The target is a bacterial cyclic nucleotide-binding domain-containing protein.

Target sequence: METTEKPHPHFMWKDLFRPGKNEKTDMLDVLKDNILFATLTRRELKYLSSLLYERVYQQDEPVFKQNDRGIGMYLIAKGRIAINTHNPQGDVHVTTLAEGNFFGELALIDPENIRTATAIAMDRTALIGFFKPDLMEIIERKPDMGAKILFQLALVLGRRLLETTEKITFLTRTKGMVLPHDEIV

Starting minibinder: MSAEILRKLRVLAENGLLNDAVALARGLLRIERQAREDGLPPAETARRYGQVEQMLDDAYDDVIAKQ

Backbone model:
């Protein structure tokens, strides 16, 4: 049996159950302040927290890369995330997201979701992931809770659509229109 | 969970999709537990398991296509 010069990290069972520094009180505070979960009861938030876990990222560690498929979104519990794109003219910094923000939410509903940007931790950052299998579990086991989450997601996506439409209208009215980059991740 | 599923999860994890792989694996394991302990009917188990397995297959195929 021949080994490579640079061993690859191997998937280990502990990776399946990698609990972060997950304290239910701290996570519940992050979850209740997020628009997607704002209409959930405390009992529903506790159930949600049992499905999720926190992971800490170091400075410059990627969360996901442009052109990868994505099946989940992330809430920023602490720290900062840079959203960057790479196009033929080079790398472009799109935005910085901080504590209380979230990204990647389209991945919860779009079966063909491909990440349009790279998300990288700018400093020591704690993220809570919410993934499509988690949402499916909620919809199947607690449909009223699922409806609350889906309604809030629709509000978020609707606001983003309206904002994009307003930008297009403004740019169309000003000579030399340049369409903005898609910030969906 | 089958050996083929585990292999695909490892490919995802090794190609920058560790969080996705963990979420898919946890979803599959939850369904297996529900079938064993909570009386989830076999047809419903197969339906839910197949949905998560399809997500895994889609992600796996994307990774392979980029190589």
């Amino acid at each position: 049996m021949e080994t490579t010069e640079k061993p690859h990290p191997h998937f280990m069972w502990k990776d399946l159950f990698r609990p972060g520094k997950n304290e239910k009180t701290d996570m519940l505070d992050v979850l209740k302040d997020n628009i997607l979960f704002a209409t959930l009861t405390r009992r529903e938030l506790k159930y949600l927290s049992s499905l999720l876990y926190e992971r800490v990222y170091q400075q410059d560690e990627p969360v996901f890369k442009q052109n990868d498929r994505g099946i989940g979104m992330y809430l920023i519990a602490k720290g900062r995330i840079a959203i960057n794109t790479h196009n033929p003219q080079g790398d472009v910094h799109v935005t910085t997201l901080a504590e209380g923000n979230f990204f990647g939410e389209l991945a919860l509903i779009d079966p063909e979701n491909i990440r349009t940007a790279t998300a990288i931790a700018m400093d020591r950052t704690a993220l809570i992931g919410f993934f499509k299998p988690d949402l499916m579990e909620i919809i199947e086991r607690k449909p009223d809770m699922g409806a609350k989450i889906l309604f809030q997601l629709a509000l978020v996506l609707g606001r983003r659509l309206l904002e994009t439409t307003e930008k297009i209208t403004f740019l169309t009215r000003t000579k030399g229109m340049v369409l903005p980059h898609d910030e969906i991740v | 969970m089958s050996a083929e599923i585990l292999r695909k999860l490892r490919v995802l994890a090794e190609n920058g999709l560790l969080n996705d792989a963990v979420a898919l694996a946890r979803g599959l394991l939850r369904i297996e537990r529900q079938a064993r302990e909570d009386g989830l009917p076999p047809a419903e188990t197969a339906r839910r398991y197949g949905q998560v397995e399809q997500m895994l297959d889609d992600a796996y195929d994307d990774v392979i296509a980029k190589q």

All structures and binding outcomes here are computed predictions, and none comes from an experiment.

Round 1 is R30Y/R48Y, and predicted binding is far worse than that of the starting design, our first incumbent. The binder's Arg30, on helix 2, forms a salt bridge with target Asp134 and rests against Leu51 and Glu137. Its Arg48, on helix 3, pairs with target Glu140. Tyrosine cannot replace either charge, which may be why the variant has no reliable docked pose.

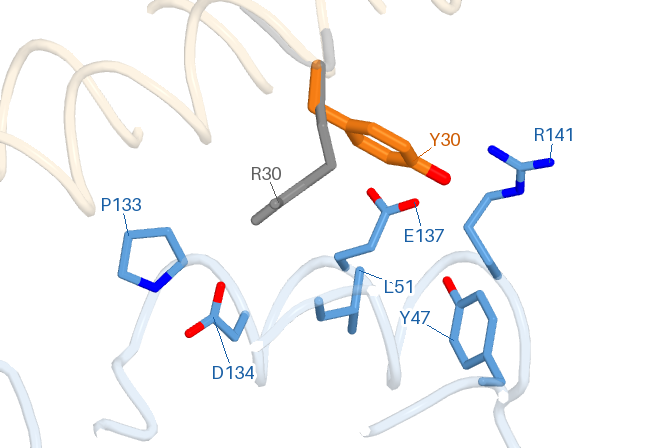
R30Y overlaid on the incumbent's pose near target Leu51, Asp134 and Glu137, with the old side chain gray, the new one orange and target residues blue. These views use one predicted model apiece and draw its polar contacts as dashes; some don't hold up in repeat predictions, and the text doesn't count them.

With R26Q/E44R/D62N in round 2, the binder is predicted to grip the target worse. The new Arg44 turns a repulsion from target Glu140 into a salt bridge, but the binder's Arg47 loses its own bridge to that residue. Asn62 gives up the charge pairing with target Arg69, though it still packs there and hydrogen-bonds to the backbone of Asn67. Gln26 only grazes the target, as Arg26 did. Binder Arg30 gains a bridge to Glu137 and Val52 reaches Met136, yet these gains apparently fall short.

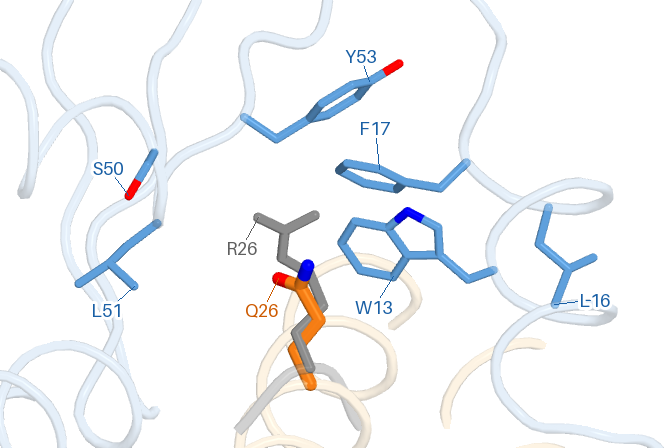
R26Q beside target Leu16, Ser50, Leu51 and Tyr53.

Round 3 checks A23V/Q34H/A59K in silico, and it looks like a big downgrade, with no trustworthy pose. Binder Ala23 sits against target Phe131, where a branched valine may be too large. His34 may not reproduce the hydrogen bond from Gln34 to target Glu137, and Lys59 puts a positive charge near target Arg69. Any of these could be responsible.

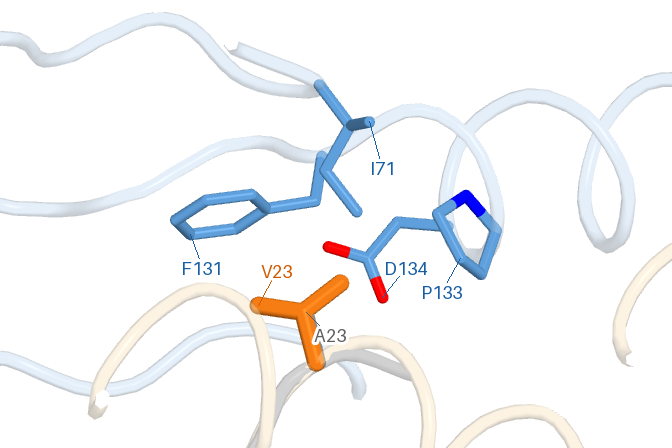
A23V overlaid on the incumbent's pose, near target Ile71, Phe131 and Pro133.

After A13V/Q34T/R47M in round 4, modelled binding falls far below the incumbent's. No convincing complex forms, so we have only the old contacts to reason from. Threonine is probably too short to reach target Glu137 as Gln34 does, and methionine cannot keep Arg47's salt bridge to target Glu140. Val13 also adds bulk where helix 1 meets target Phe11.

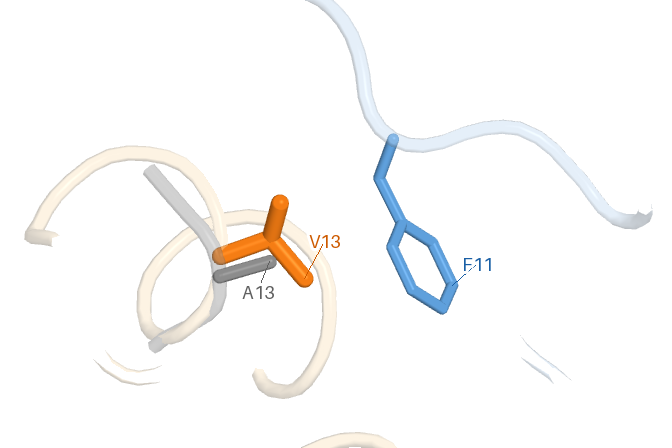
A13V overlaid on the incumbent's pose, next to target Phe11.

Round 5 brings L18P/R47K, and the computed grip is much weaker. Binder Leu18, at the start of helix 2, lies against target Phe11 and Asp15. Proline shortens that side chain and constrains the backbone, while Lys47 keeps the charge facing target Glu140 but loses arginine's broad hydrogen-bonding group. The placement becomes too uncertain to tell which matters.

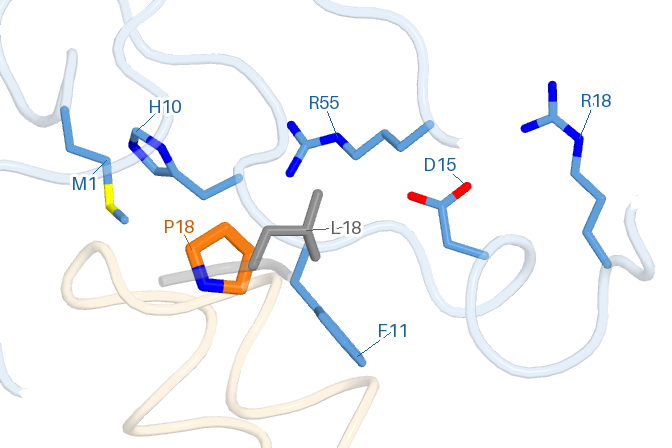
L18P with target Phe11, Asp15 and Arg55.

In round 6, A23K/M55I looks like a major downgrade in silico, again without a dependable pose. Lysine asks for much more room than Ala23 takes against target Phe131. On helix 3, Met55 lies across target Lys132, Pro133 and Met136, and a shorter, branched isoleucine may cover that patch poorly.

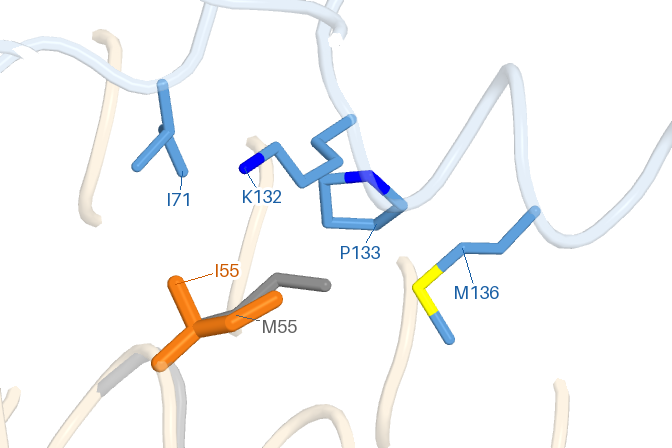
M55I overlaid on the incumbent's pose, by target Lys132, Pro133 and Met136.

Round 7 is N19D/Q51R/M55W, and predicted binding is better than the incumbent's. Binder Asn19 hydrogen-bonds to target Arg55, Tyr57 and Tyr74. Aspartate, nearly the same shape, keeps the tyrosine bonds and the packing on Tyr74 and Phe131 while making the Arg55 contact a salt bridge. Arg51 still leans on target Met136 and adds a bridge to Glu140. Trp55 lays a broader surface on methionine's old patch, and binder Val52 now touches Met136 too. Each change seems to keep an existing fit and add to it, though the credit cannot be divided. This becomes the incumbent.

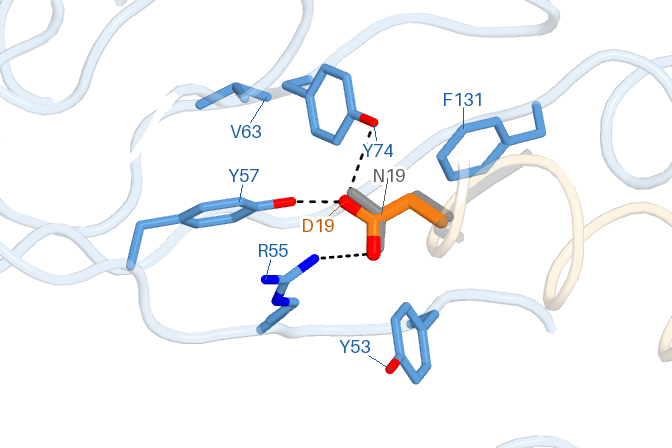
N19D among target Arg55, Tyr57, Tyr74 and Phe131.

With A13Q/V22F/R51M in round 8, the binder is expected to hold on far less well. Met51 removes the newly gained bridge to target Glu140, and Phe22 puts a large ring where valine packs against target Tyr53. Ala13 has no steady contact in this incumbent, so the effect of glutamine is hard to judge. The variant finds no clear binding position.

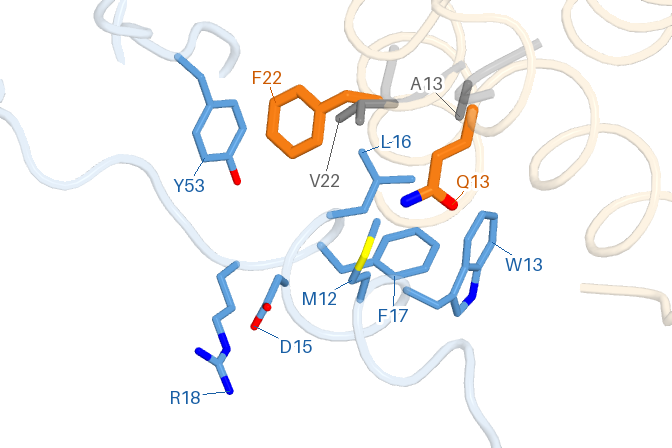
V22F and A13Q near target Met12, Leu16 and Tyr53.

Round 9 tests A13L/G16Y, a large step down by prediction, with no credible pose. Neither binder position touches the target consistently, so lost contacts don't explain it. Gly16 is in the loop between helices 1 and 2, and the turn may need glycine's flexibility.

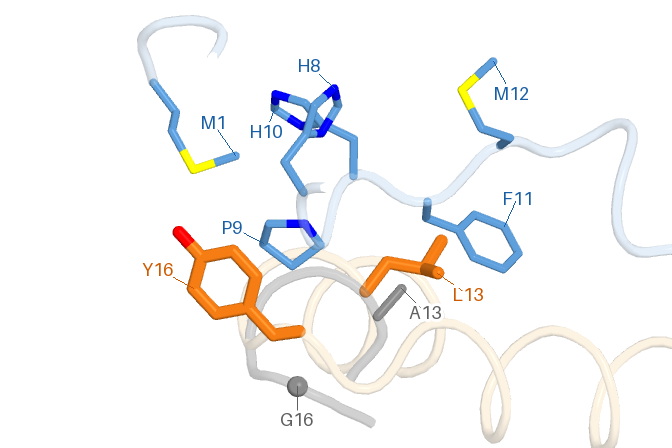
A13L and G16Y overlaid on the incumbent's pose, near target Pro9, His10 and Phe11.

Computed binding after A13S/Q34G/E44D, round 10, is far poorer than the incumbent's, and the docking is unreliable. Gly34 removes the hydrogen bond to target Glu137 and probably loosens helix 2. Asp44 keeps a negative charge on the face toward target Glu140, and Ser13 is a small change at a position with no steady contact. I would suspect the glycine first.

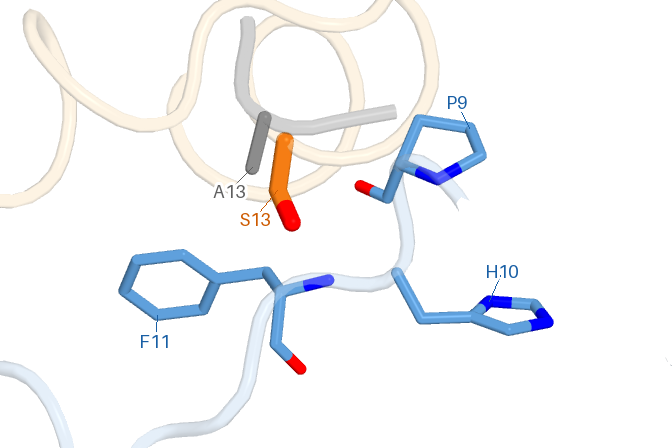
A13S overlaid on the incumbent's pose, beside target Pro9, His10 and Phe11.

With A13E/V22E in round 11, the binder grips the target better in the prediction. Glu13 packs against target Phe11, while Glu22 gives up valine's contact with target Tyr53 and just brushes Met12. No new salt bridge appears, and the contacts do little to explain the gain. Both changes carry forward into the new incumbent.

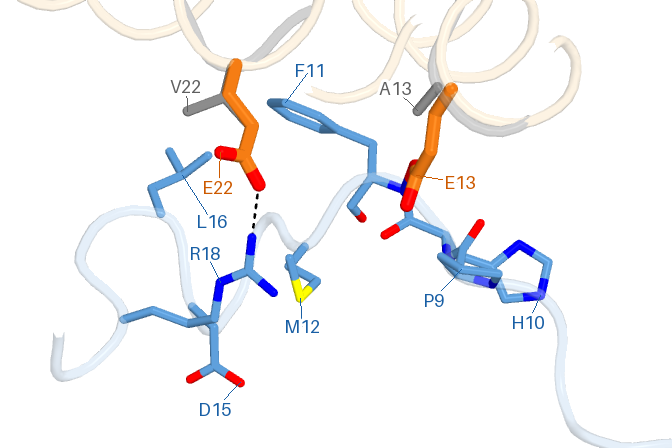
V22E and A13E with target Phe11, Met12 and Leu16.

Round 12 checks L17E/D20Y in silico, and it looks like a steep downgrade. Binder Leu17, in the loop, rests on target Asp68, so glutamate there would set like charges together. Tyr20 puts a bulky ring where aspartate packs against target Ile71. Either could account for the lack of a settled pose.

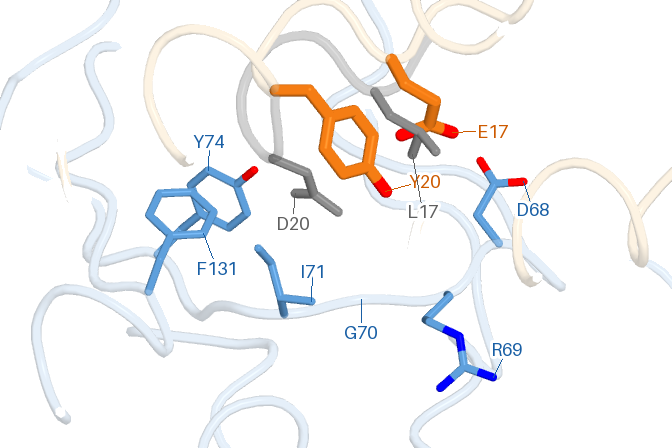
D20Y and L17E overlaid on the incumbent's pose, near target Asp68, Ile71 and Tyr74.

Round 13 is D20E/D38E, and modelled binding improves on the incumbent's. Both changes keep the charge and lengthen the side chain by one carbon. Glu20 still packs on target Ile71. Farther along helix 2, Asp38 has no steady partner, whereas Glu38 forms a salt bridge with target Arg141. That extra reach is the likeliest source of the gain, although it is not tested alone. This variant takes over as incumbent.

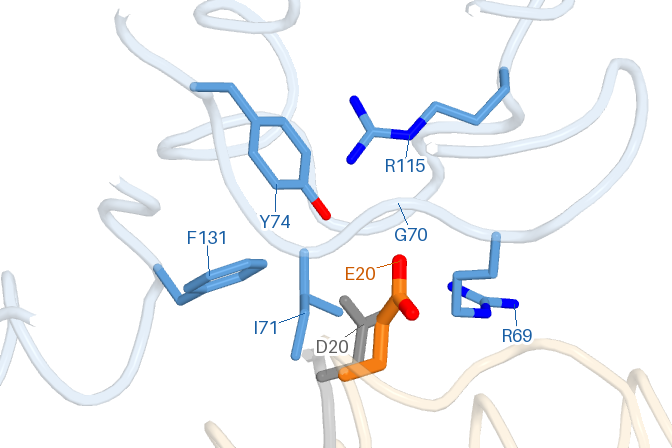
D20E beside target Arg69, Ile71 and Arg115.

With A23V/L29F in round 14, the predicted grip is much worse. Val23 touches target Ile71 and Pro133 as well as Phe131, and Phe29 reaches target Leu16 and Phe17, where leucine had no steady contact. Meanwhile, binder Val52 comes off target Met136. The added bulk may wedge the helices out of their preferred seating, so touching more residues need not mean a better fit.

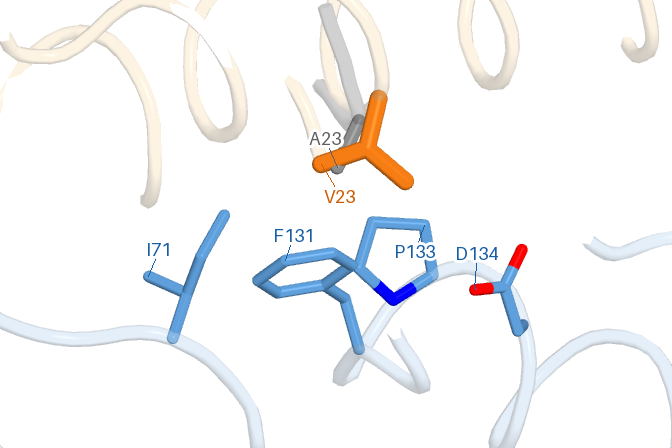
A23V against target Ile71, Phe131 and Pro133.

Round 15 tries R47Y/K66P, which computes as a heavy loss. Tyr47 drops the salt bridge to target Glu140. Pro66, at the end of helix 3, loses lysine's bridge to target Asp68 and its hydrogen bond to the backbone of Asn67. Neither new residue finds a steady partner, and binder Arg30 stops packing on target Glu137. Helix 3 seems to have lost an anchor at each end.

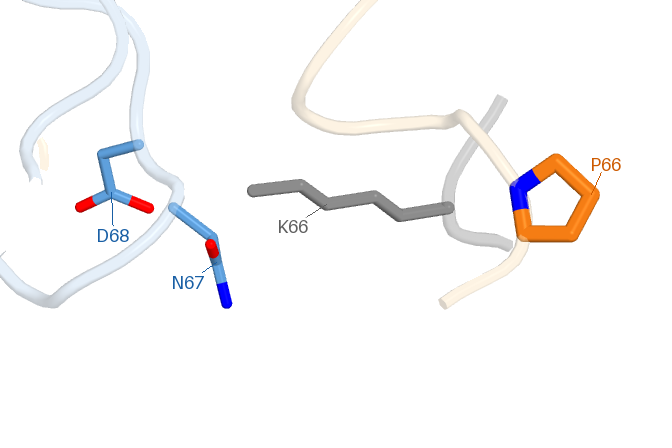
K66P next to target Asn67 and Asp68.

After R10Y/L18A/E44D in round 16, predicted binding is on par with the incumbent's, which stays in place. Tyr10 packs on target Pro9, where arginine packed on Lys6. Leu18 by now only skims target Arg55, so alanine gives up little, and binder Asp19 picks up packing on that arginine. Asp44 no longer sits close to target Glu140, but easing that repulsion brings no net gain here. These positions look fairly forgiving of such changes.

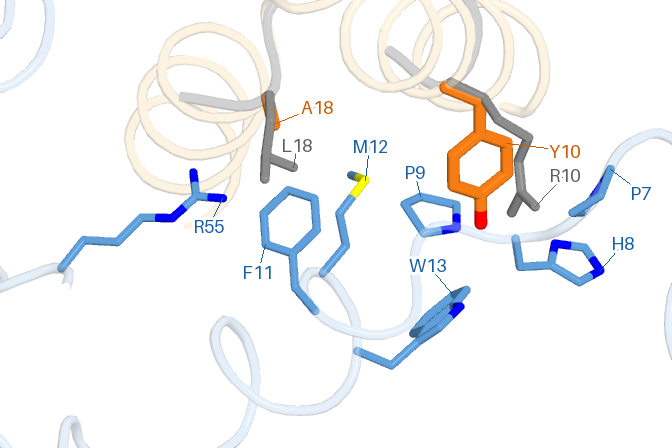
R10Y and L18A near target Pro9, Phe11 and Arg55.

With E13F/R26T in round 17, the binder is modelled to grip far more weakly, with no firm pose. Binder Arg26, marginal at the start, is well engaged in this incumbent. It lies along target Leu16 and Phe17, hydrogen-bonds to the backbone of Leu51 and pairs with Asp134. Threonine has neither the reach nor the charge for that. Glu13 only grazes target His8, Pro9 and Phe11, so the arginine is the more obvious loss, though Phe13 may contribute.

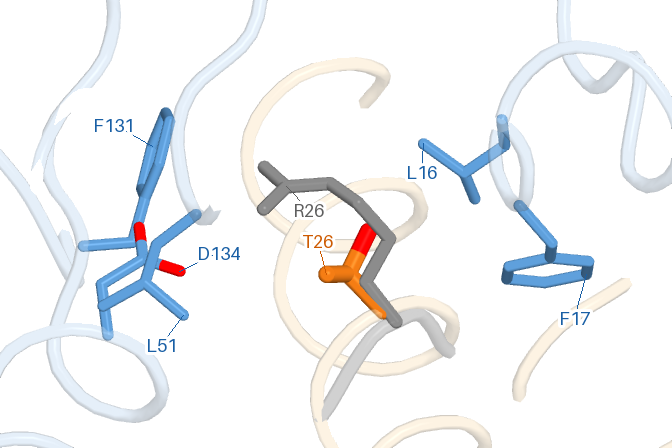
R26T overlaid on the incumbent's pose, among target Leu16, Phe17, Leu51 and Asp134.

Round 18 checks E22V/R51E in silico, and it looks like a severe downgrade, with no believable complex. Glu22 hardly touches target Leu16, and Val22 simply restores a residue that earlier incumbents carried. Glu51, however, reverses the charge of an arginine that packs on target Met136 and pairs with Glu140. That repulsion is the more plausible cause.

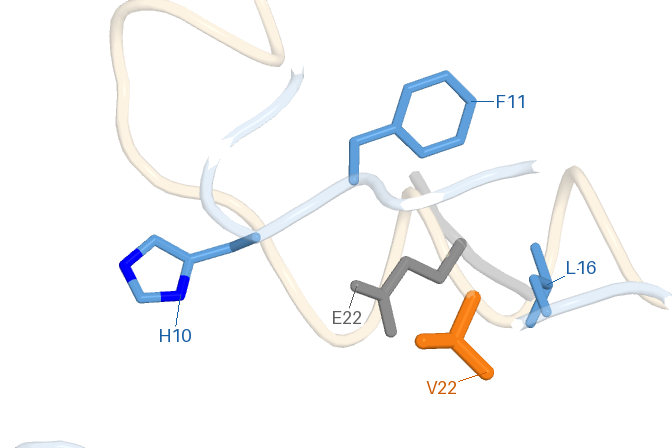
E22V near target His10, Phe11 and Leu16.

The best design overall is the round 13 incumbent, carrying A13E/N19D/D20E/V22E/D38E/Q51R/M55W. It is predicted to bind far better than the starting design, and its modelled interface is well defined.

Final sequence: MSAEILRKLRVLEENGLLDEAEALARGLLRIERQAREEGLPPAETARRYGRVEQWLDDAYDDVIAKQ

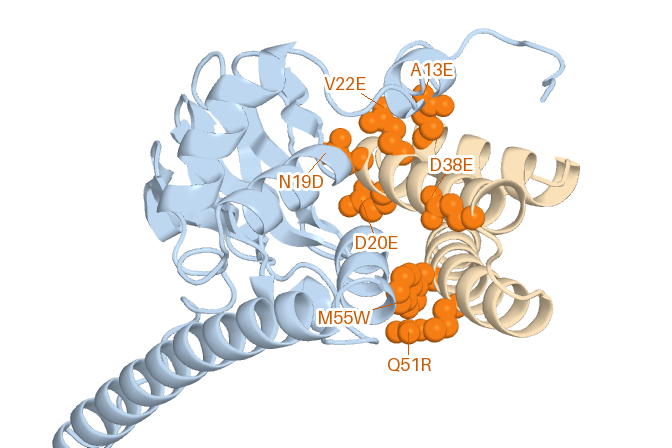
The final complex, with the target pale blue, the binder pale orange and side chains that differ from the start as orange spheres.

For this target, the predictions favor charges matched patch by patch along binder helices 2 and 3. The acidic stretch of target Asp134, Glu137 and Glu140 wants long positive or hydrogen-bonding partners: Arg26 and Arg30 for Asp134, Gln34 for Glu137, and Arg47, Arg48 and Arg51 for Glu140. The target's arginines want acids, with binder Asp19 at Arg55 and the neighboring tyrosines, Glu38 reaching Arg141, and Asp62 at Arg69. Binder Lys66 ties the end of helix 3 to target Asn67 and Asp68.

For packing, the predictions favor a broad side chain such as Trp55 over target Lys132, Pro133 and Met136, a small Ala23 against Phe131, and Glu20 and Leu24 against Ile71. Glutamates at binder positions 13 and 22 help as a pair, for unclear reasons, while positions 10, 18 and 44 have some latitude.

The predictions argue against removing or reversing the positive charges that face the acidic stretch, enlarging position 23, putting an acid opposite target Asp68, replacing loop Gly16, or introducing proline or glycine into the contacting helices. Every round changes several residues at once, so each of these position-level preferences is an inference.